The target is the hydrogenase maturation factor HypA from Prosthecochloris.

Target sequence: MHELSIARSIIGAVHEEASRQGATSVLELELVVGPLSGVEIPSLEFGLQVLSRGSVLEHAALHITSPKAEGRCLDCATCFGLEFHYAECPSCGSFRTEVLSGRELKISSIVIE

Starting minibinder: PPYETEERRQLSEDVTLIIRRYPKLENGLLPIEVIIYERSTGRATVFLLYSSTEEQLEELRSQ

A model of the two together, with the target as the first chain:
């Protein structure tokens, strides 16, 4: 259900962008979906497949890129891999950390004609 | 047009680079479209970007 709502929003945004560009069809769609986004990629792909029927995206090739989740310690500036939104710095033990990547949920590009 | 500015640059005989800046959003982000148009195929690739400063927009223009 969550991924289906996201899929519907993506199709709406692509339709709006294709209309803005005066496109007759969308050939490719690139999404960036990070491991910390809260989105299950297979579920999103299924939702897009179902909801794209009859839409501008019906025949578009879907590409999903998933960047690594990375954080940075605010106390010692060490960069490290994250499994969760909140992590202890492996270098100094600080919990003062920020997420650098991995939360992405966005449309990166479309190819149109 | 819905965009505020548009710049065009020929990268080759066949390929045009188009950069469009839209009105700044309420959250302060600047929507930018970078379009690579290929005349021989009639296809365009549209990159959807957001910038927090005019410096970032200027970097895109200098490409």
């Amino acid at each position: 259900m969550h991924e289906l709502s996201i899929a519907r929003s993506i199709i709406g945004a692509v339709h709006e962008e294709a209309s803005r560009q005066g496109a007759t069809s969308v050939l490719e769609l690139e999404l960036v979906v990070g491991p910390l986004s809260g989105v299950e990629i297979p579920s999103l792909e299924f939702g897009l497949q179902v909801l794209s029927r009859g839409s501008v995206l019906e025949h578009a090739a879907l590409h999903i890129t998933s960047p690594k989740a990375e954080g940075r310690c605010l106390d010692c500036a060490t960069c490290f891999g994250l499994e969760f939104h909140y992590a202890e710095c492996p270098s100094c033990g600080s919990f003062r950390t920020e997420v650098l990547s991995g939360r992405e949920l966005k449309i990166s590009s479309i190819v149109i004609e | 047009p819905p965009y505020e500015t548009e710049e065009r640059r020929q990268l080759s005989e066949d390929v045009t680079l188009i950069i469009r800046r839209y009105p700044k959003l309420e959250n302060g982000l600047l929507p930018i479209e970078v379009i690579i148009y290929e005349r021989s195929t009639g296809r365009a690739t549209v990159f959807l970007l957001y910038s927090s400063t005019e410096e970032q927009l200027e970097e895109l223009r200098s490409q």

All structures and outcomes here are computed predictions, and nothing has been measured.

## Trial 1: Proline in a strand

Q: What does G42P+R43F+L48M do? In the binder's fourth strand, G42 grazes HypA's I112 and E113, while R43 rests on HypA's L27 and forms a salt bridge with E113. In the following loop, L48 touches HypA's E17 and I107 and makes a backbone hydrogen bond with S108.

A: Computed binding falls far below that of the parent, the best design so far. No reliable pose emerges. Proline may disrupt the strand, but any of the swaps could be responsible.

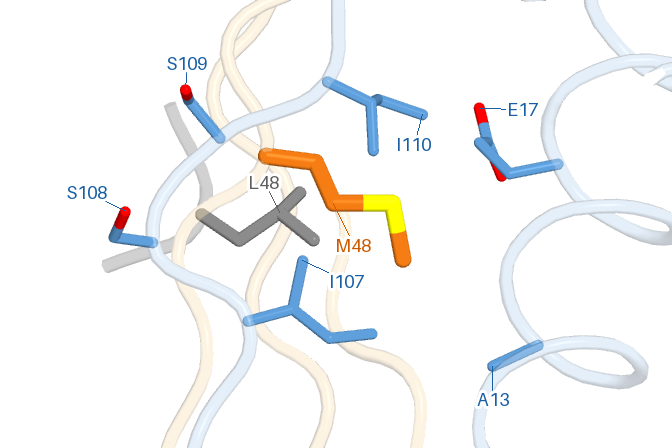
L48M near HypA's E17, I107 and S108, with the old side chain gray, the new one orange and target residues blue. Throughout, dashed lines are the polar contacts of just the one model drawn; some don't hold up in repeat predictions, and the text doesn't count them.

## Trial 2: Replacing arginines

Q: What about R20H+R43N+L48V? The binder's R20, in its second strand, hydrogen-bonds to HypA's Q21. R43 pairs with HypA's E113, and L48 leans on HypA's I107.

A: The variant comes out far behind in the prediction, with its placement uncertain. The shorter side chains may fail to reach those partners.

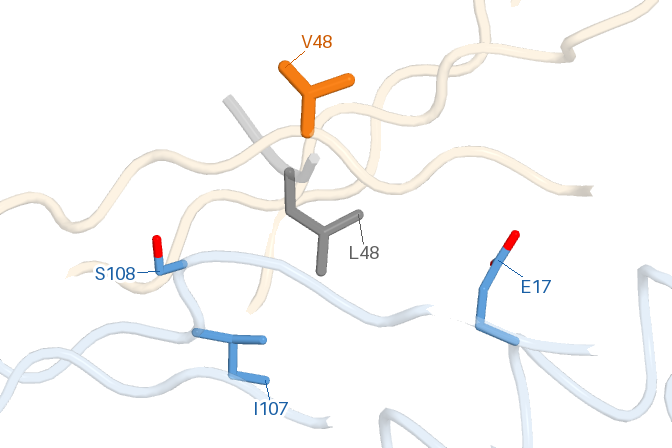
L48V beside HypA's E17, I107 and S108.

## Trial 3: Where strand meets loop

Q: How does F47D+L48I fare? The binder's F47 ends the fourth strand against HypA's S109, next to L48's contact with I107.

A: It is predicted to destabilize the complex severely, leaving no clear pose. Aspartate's poor fit to strands or isoleucine's branching near the backbone could contribute.

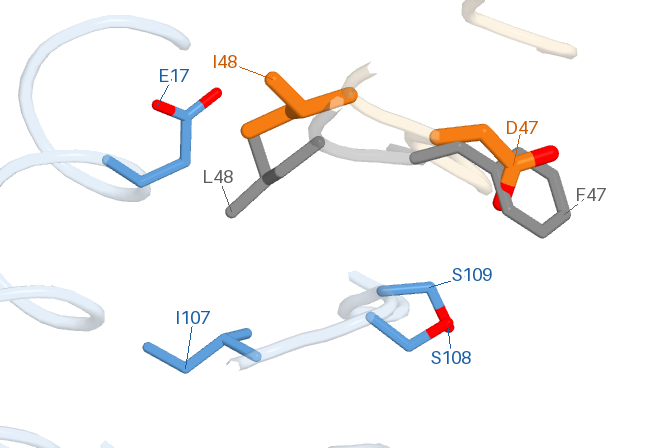
F47D+L48I laid onto the parent's pose, near HypA's E17, I107, S108 and S109.

## Trial 4: Flexible side chains

Q: Does G42A+F47M+L48Q help? On HypA, the glycine brushes I112 and E113, the phenylalanine covers S109, and the leucine meets E17 and I107.

A: It is expected to hurt badly. The binder has no dependable placement, though polar glutamine is plausibly a poorer partner for HypA's greasy I107.

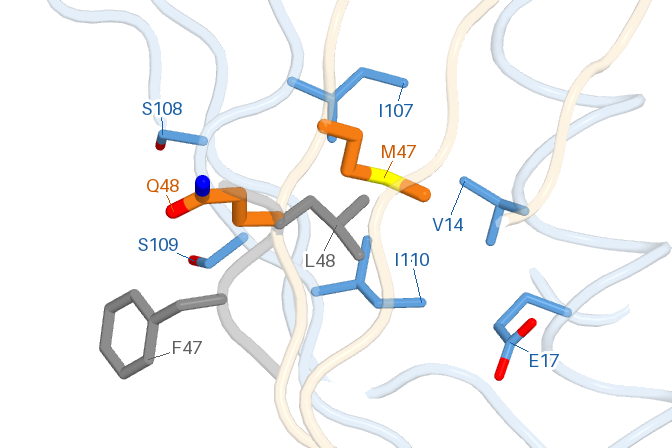
F47M+L48Q with HypA's E17 and I107 through I110.

## Trial 5: Acids and an alanine

Q: What follows from Y22D+R43E+V46A? The binder's second-strand Y22 lies against HypA's R20, and R43 pairs with HypA's E113. In the fourth strand, V46 nestles among HypA's Q21, I110 and I112.

A: Computed binding goes down sharply, and the pose is unresolved. Alanine may leave a hydrophobic gap, and glutamate may repel HypA's E113.

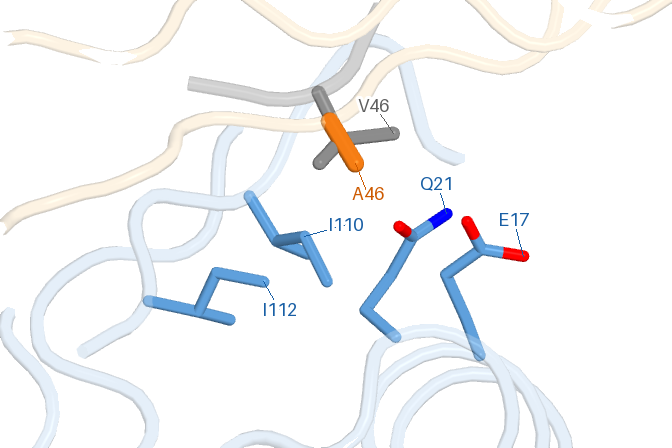
V46A laid onto the parent's pose, among HypA's E17, Q21, I110 and I112.

## Trial 6: Scattered positions

Q: Is P2E+R20F+L48V useful? The binder's P2, in its opening loop, skims HypA's R20. The binder's own R20 bonds to HypA's Q21, and L48 touches HypA's E17 and I107.

A: The set is predicted to be very harmful, with no trustworthy pose. Phenylalanine cannot replace arginine's hydrogen bond, which may be part of the cost.

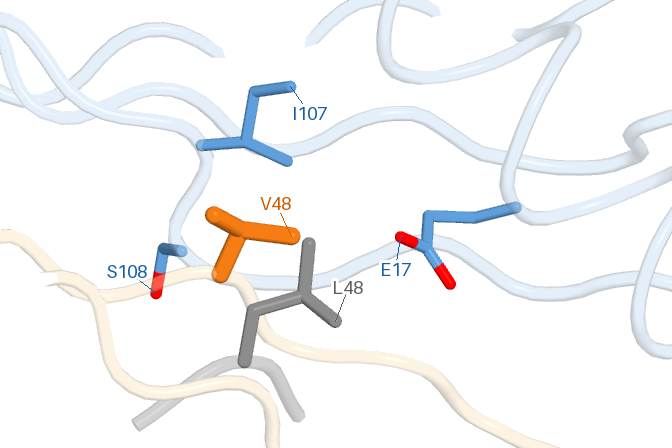
L48V with HypA's E17, I107 and S108.

## Trial 7: Polar replacements

Q: What happens with E33N+V46K+F47H? The binder's third-strand E33 forms a salt bridge with HypA's R20 and a hydrogen bond with Q21, close to the like-charged E17. V46 touches HypA's I110 and I112, and F47 its S109.

A: The prediction puts it far behind and settles on no pose. Burying a charged lysine against isoleucines is one likely penalty.

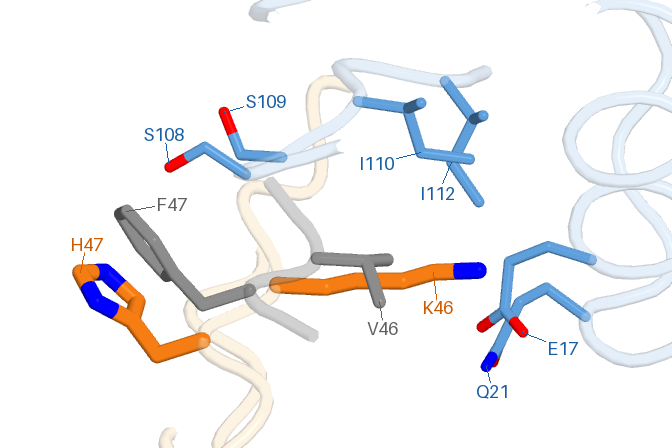
V46K+F47H laid onto the parent's pose, near HypA's Q21, S109, I110 and I112.

## Trial 8: Moving a ring

Q: How about G42F+F47N? The binder's G42 only just reaches HypA's I112 and E113, while F47 sits on HypA's S109.

A: The pair is predicted to destabilize the complex greatly. Without a credible pose, crowding at 42 and asparagine's weak strand preference remain guesses.

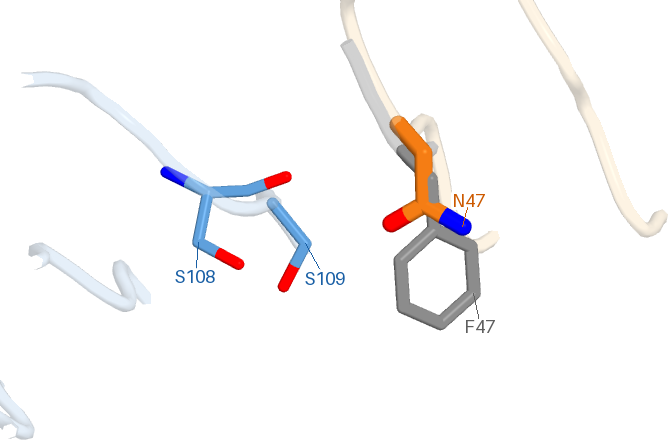
F47N beside HypA's S108 and S109.

## Trial 9: The salt bridges

Q: What does E33L+R43K do? The binder's E33 pairs with HypA's R20, and R43 with HypA's E113.

A: Computed binding drops steeply, and no firm pose remains. Lysine keeps its position's charge, so the loss of polar contacts at 33 is a natural suspect, though this trial cannot separate the swaps.

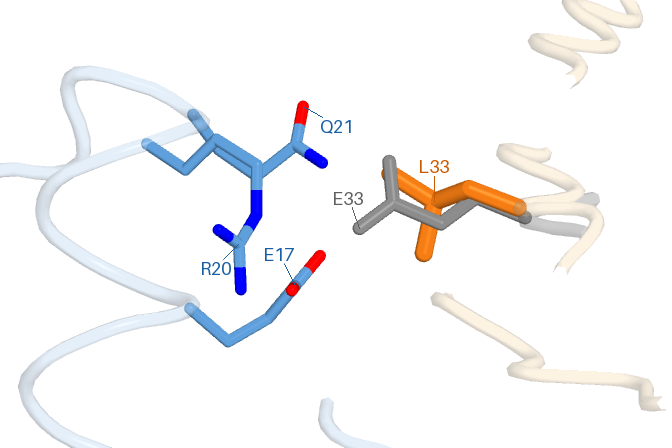
E33L laid onto the parent's pose, facing HypA's E17, R20 and Q21.

## Trial 10: Relocating a tyrosine

Q: Does Y22I+E33Y suit the target's helix? Both original binder residues contact HypA's R20 there, and E33 also bonds to Q21.

A: It comes out behind in the prediction, by less than the earlier variants. The pose is uncertain, but giving up the acid facing HypA's R20 may matter.

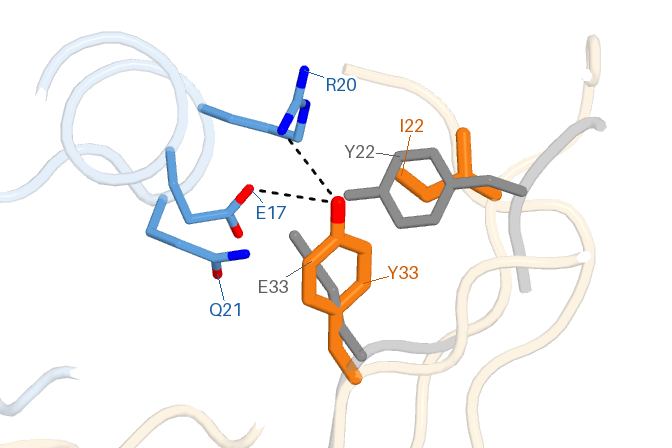
Y22I+E33Y near HypA's E17, R20 and Q21.

## Trial 11: A charge in a loop

Q: What does L29R do alone? The binder's L29 lies between its second and third strands and has no lasting contact with HypA.

A: The swap is predicted to be very harmful to this parent. No reliable pose results, and the contacts do not explain why.

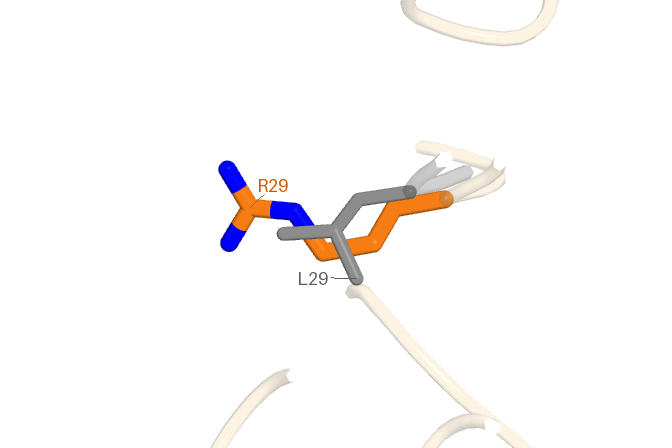
L29R laid onto the parent's pose, with no target residue close enough to draw.

## Trial 12: Threonine in, threonine out

Q: How does R20T+T45M fare? The binder's R20 hydrogen-bonds to HypA's Q21, and its fourth-strand T45 rests against HypA's V111.

A: It is expected to hurt considerably, and the binder's position becomes unclear. Threonine may be too short to reach Q21, while methionine may support the strand less well.

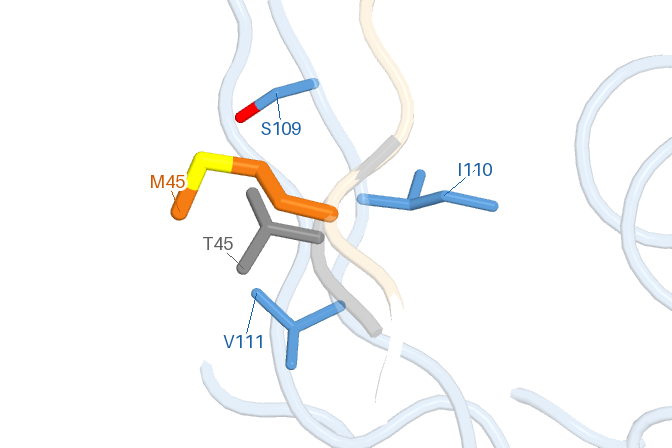
T45M alongside HypA's S109, I110 and V111.

## Trial 13: Smaller side chains

Q: What about P2A+E33D? The binder's P2 grazes HypA's R20, while E33 engages HypA's R20 and Q21 close to E17.

A: Computed binding goes up greatly, and this becomes the parent. A2 and D33 keep their predecessors' contacts, and the binder's Y22 gains a hydrogen bond to HypA's Q21. The shorter acid may let the target's helix settle closer, although P2A could share the credit.

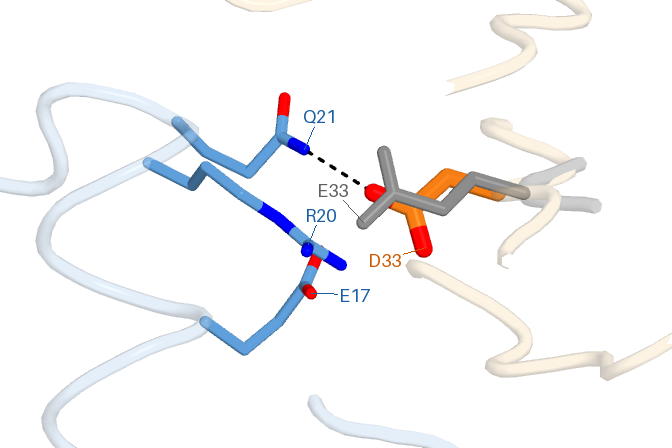
E33D facing HypA's E17, R20 and Q21.

## Trial 14: Reversing a charge

Q: What comes of D33K+A44V? The binder's D33 pairs with HypA's R20 and bonds to Q21. Its fourth-strand A44 meets HypA's I112 through both packing and a backbone hydrogen bond.

A: The variant falls far behind the new parent in the prediction, with no convincing pose. Lysine may repel HypA's R20, and valine may crowd the paired strands.

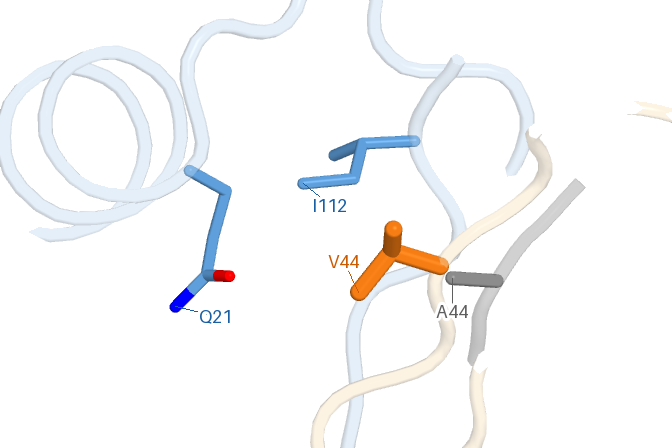
A44V near HypA's Q21 and I112.

## Trial 15: A different ring

Q: What does F47H do by itself? The binder's F47 lies against HypA's S109.

A: It is predicted to be harmless, with about the same result, so the parent stays. Histidine also rests on S109, suggesting that a polar ring serves beside this small polar residue.

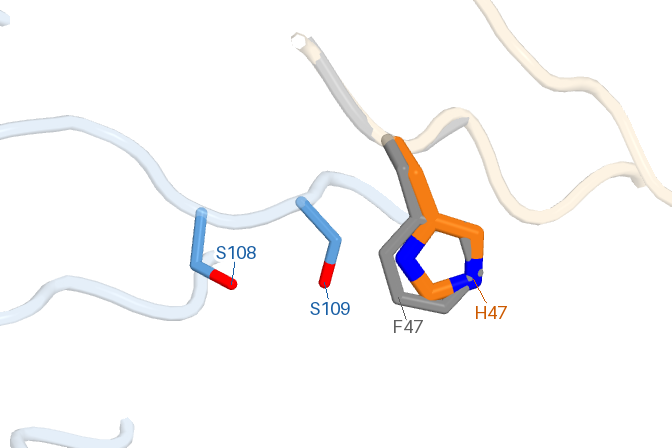
F47H next to HypA's S108 and S109.

## Trial 16: The binder's helix

Q: Does T53E matter? T53 sits in the binder's helix without a persistent target contact.

A: The swap is predicted to stabilize the complex and is carried forward. E53 makes no consistent contact here either, so contacts do not explain the gain. Glutamate may simply favor the helix.

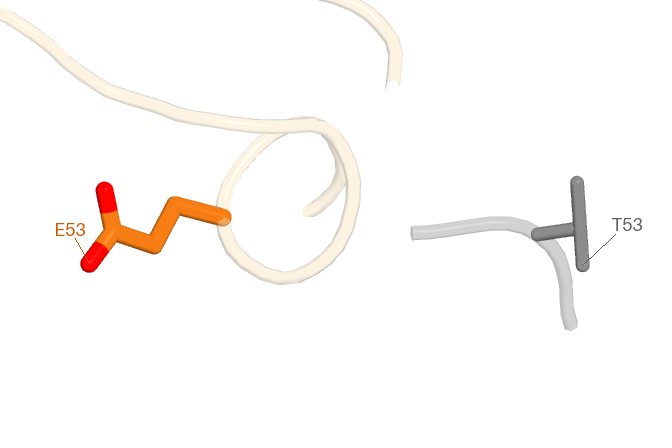
T53E with the old binder laid onto the new pose and no target residue close enough to draw.

## Trial 17: Loop, strand and helix

Q: How does L29R+F47H+R61K fare? The binder's loop residue L29 and helix residue R61 have no regular target partners, while F47 touches HypA's S109.

A: It comes out ahead in the prediction and becomes the parent. R29 forms a salt bridge with HypA's E17, despite lying near HypA's positive R20. H47 only brushes HypA's S108 and S109, and K61 has no stable partner. Elsewhere, the binder's L25 now meets HypA's R20, and Y50 lies against HypA's K106 and hydrogen-bonds to the I107 backbone. R43 loses its bridge to HypA's E113.

The new contacts probably outweigh that loss, but no single swap can claim the gain. L29R alone is very harmful in the starting design's prediction, so its effect seems to depend on the other swaps.

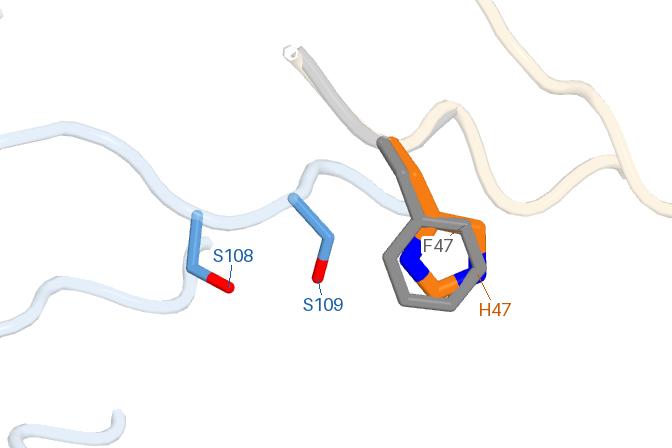
F47H beside HypA's S108 and S109.

## The resulting design

The best design carries P2A+L29R+E33D+F47H+T53E+R61K. It comes out far ahead of the start in the prediction, with a confidently modelled interface.

Final sequence: PAYETEERRQLSEDVTLIIRRYPKLENGRLPIDVIIYERSTGRATVHLLYSSEEEQLEELKSQ

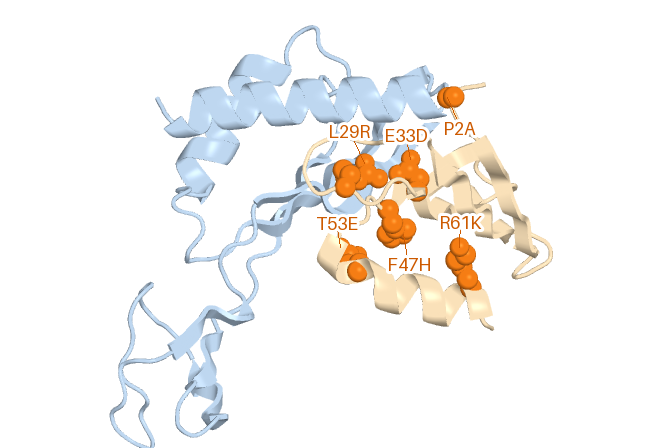
The whole final complex, with HypA pale blue, the binder pale orange and side chains that differ from the start as orange spheres.

## What HypA wants from a binder

The predictions favor a strand paired with HypA's own. The backbones of binder residues A44, V46 and L48 bond to the target's I112, I110 and S108, respectively. The favored pattern is a small side chain at 44, threonine at 45 against HypA's V111, and hydrophobic valine and leucine at 46 and 48 against its isoleucines. Position 47 accepts phenylalanine or histidine. Flanking this stretch, R43 covers HypA's L27, and Y50 its K106 and I107.

Against HypA's helix, the predictions favor polar partners: the binder's R20, Y22 and short acidic D33 all hydrogen-bond to Q21. In the final model, the binder's R29 pairs with HypA's E17, and E53 now reaches HypA's K106. That model shows neither original salt bridge, to HypA's R20 or E113, so those pairings appear dispensable.

The predictions discourage replacing the acid at 33 with a neutral or positive residue, or changing binder positions 20, 22, 42 through 46 and 48. Those swaps all come in combinations, so each warning is tentative.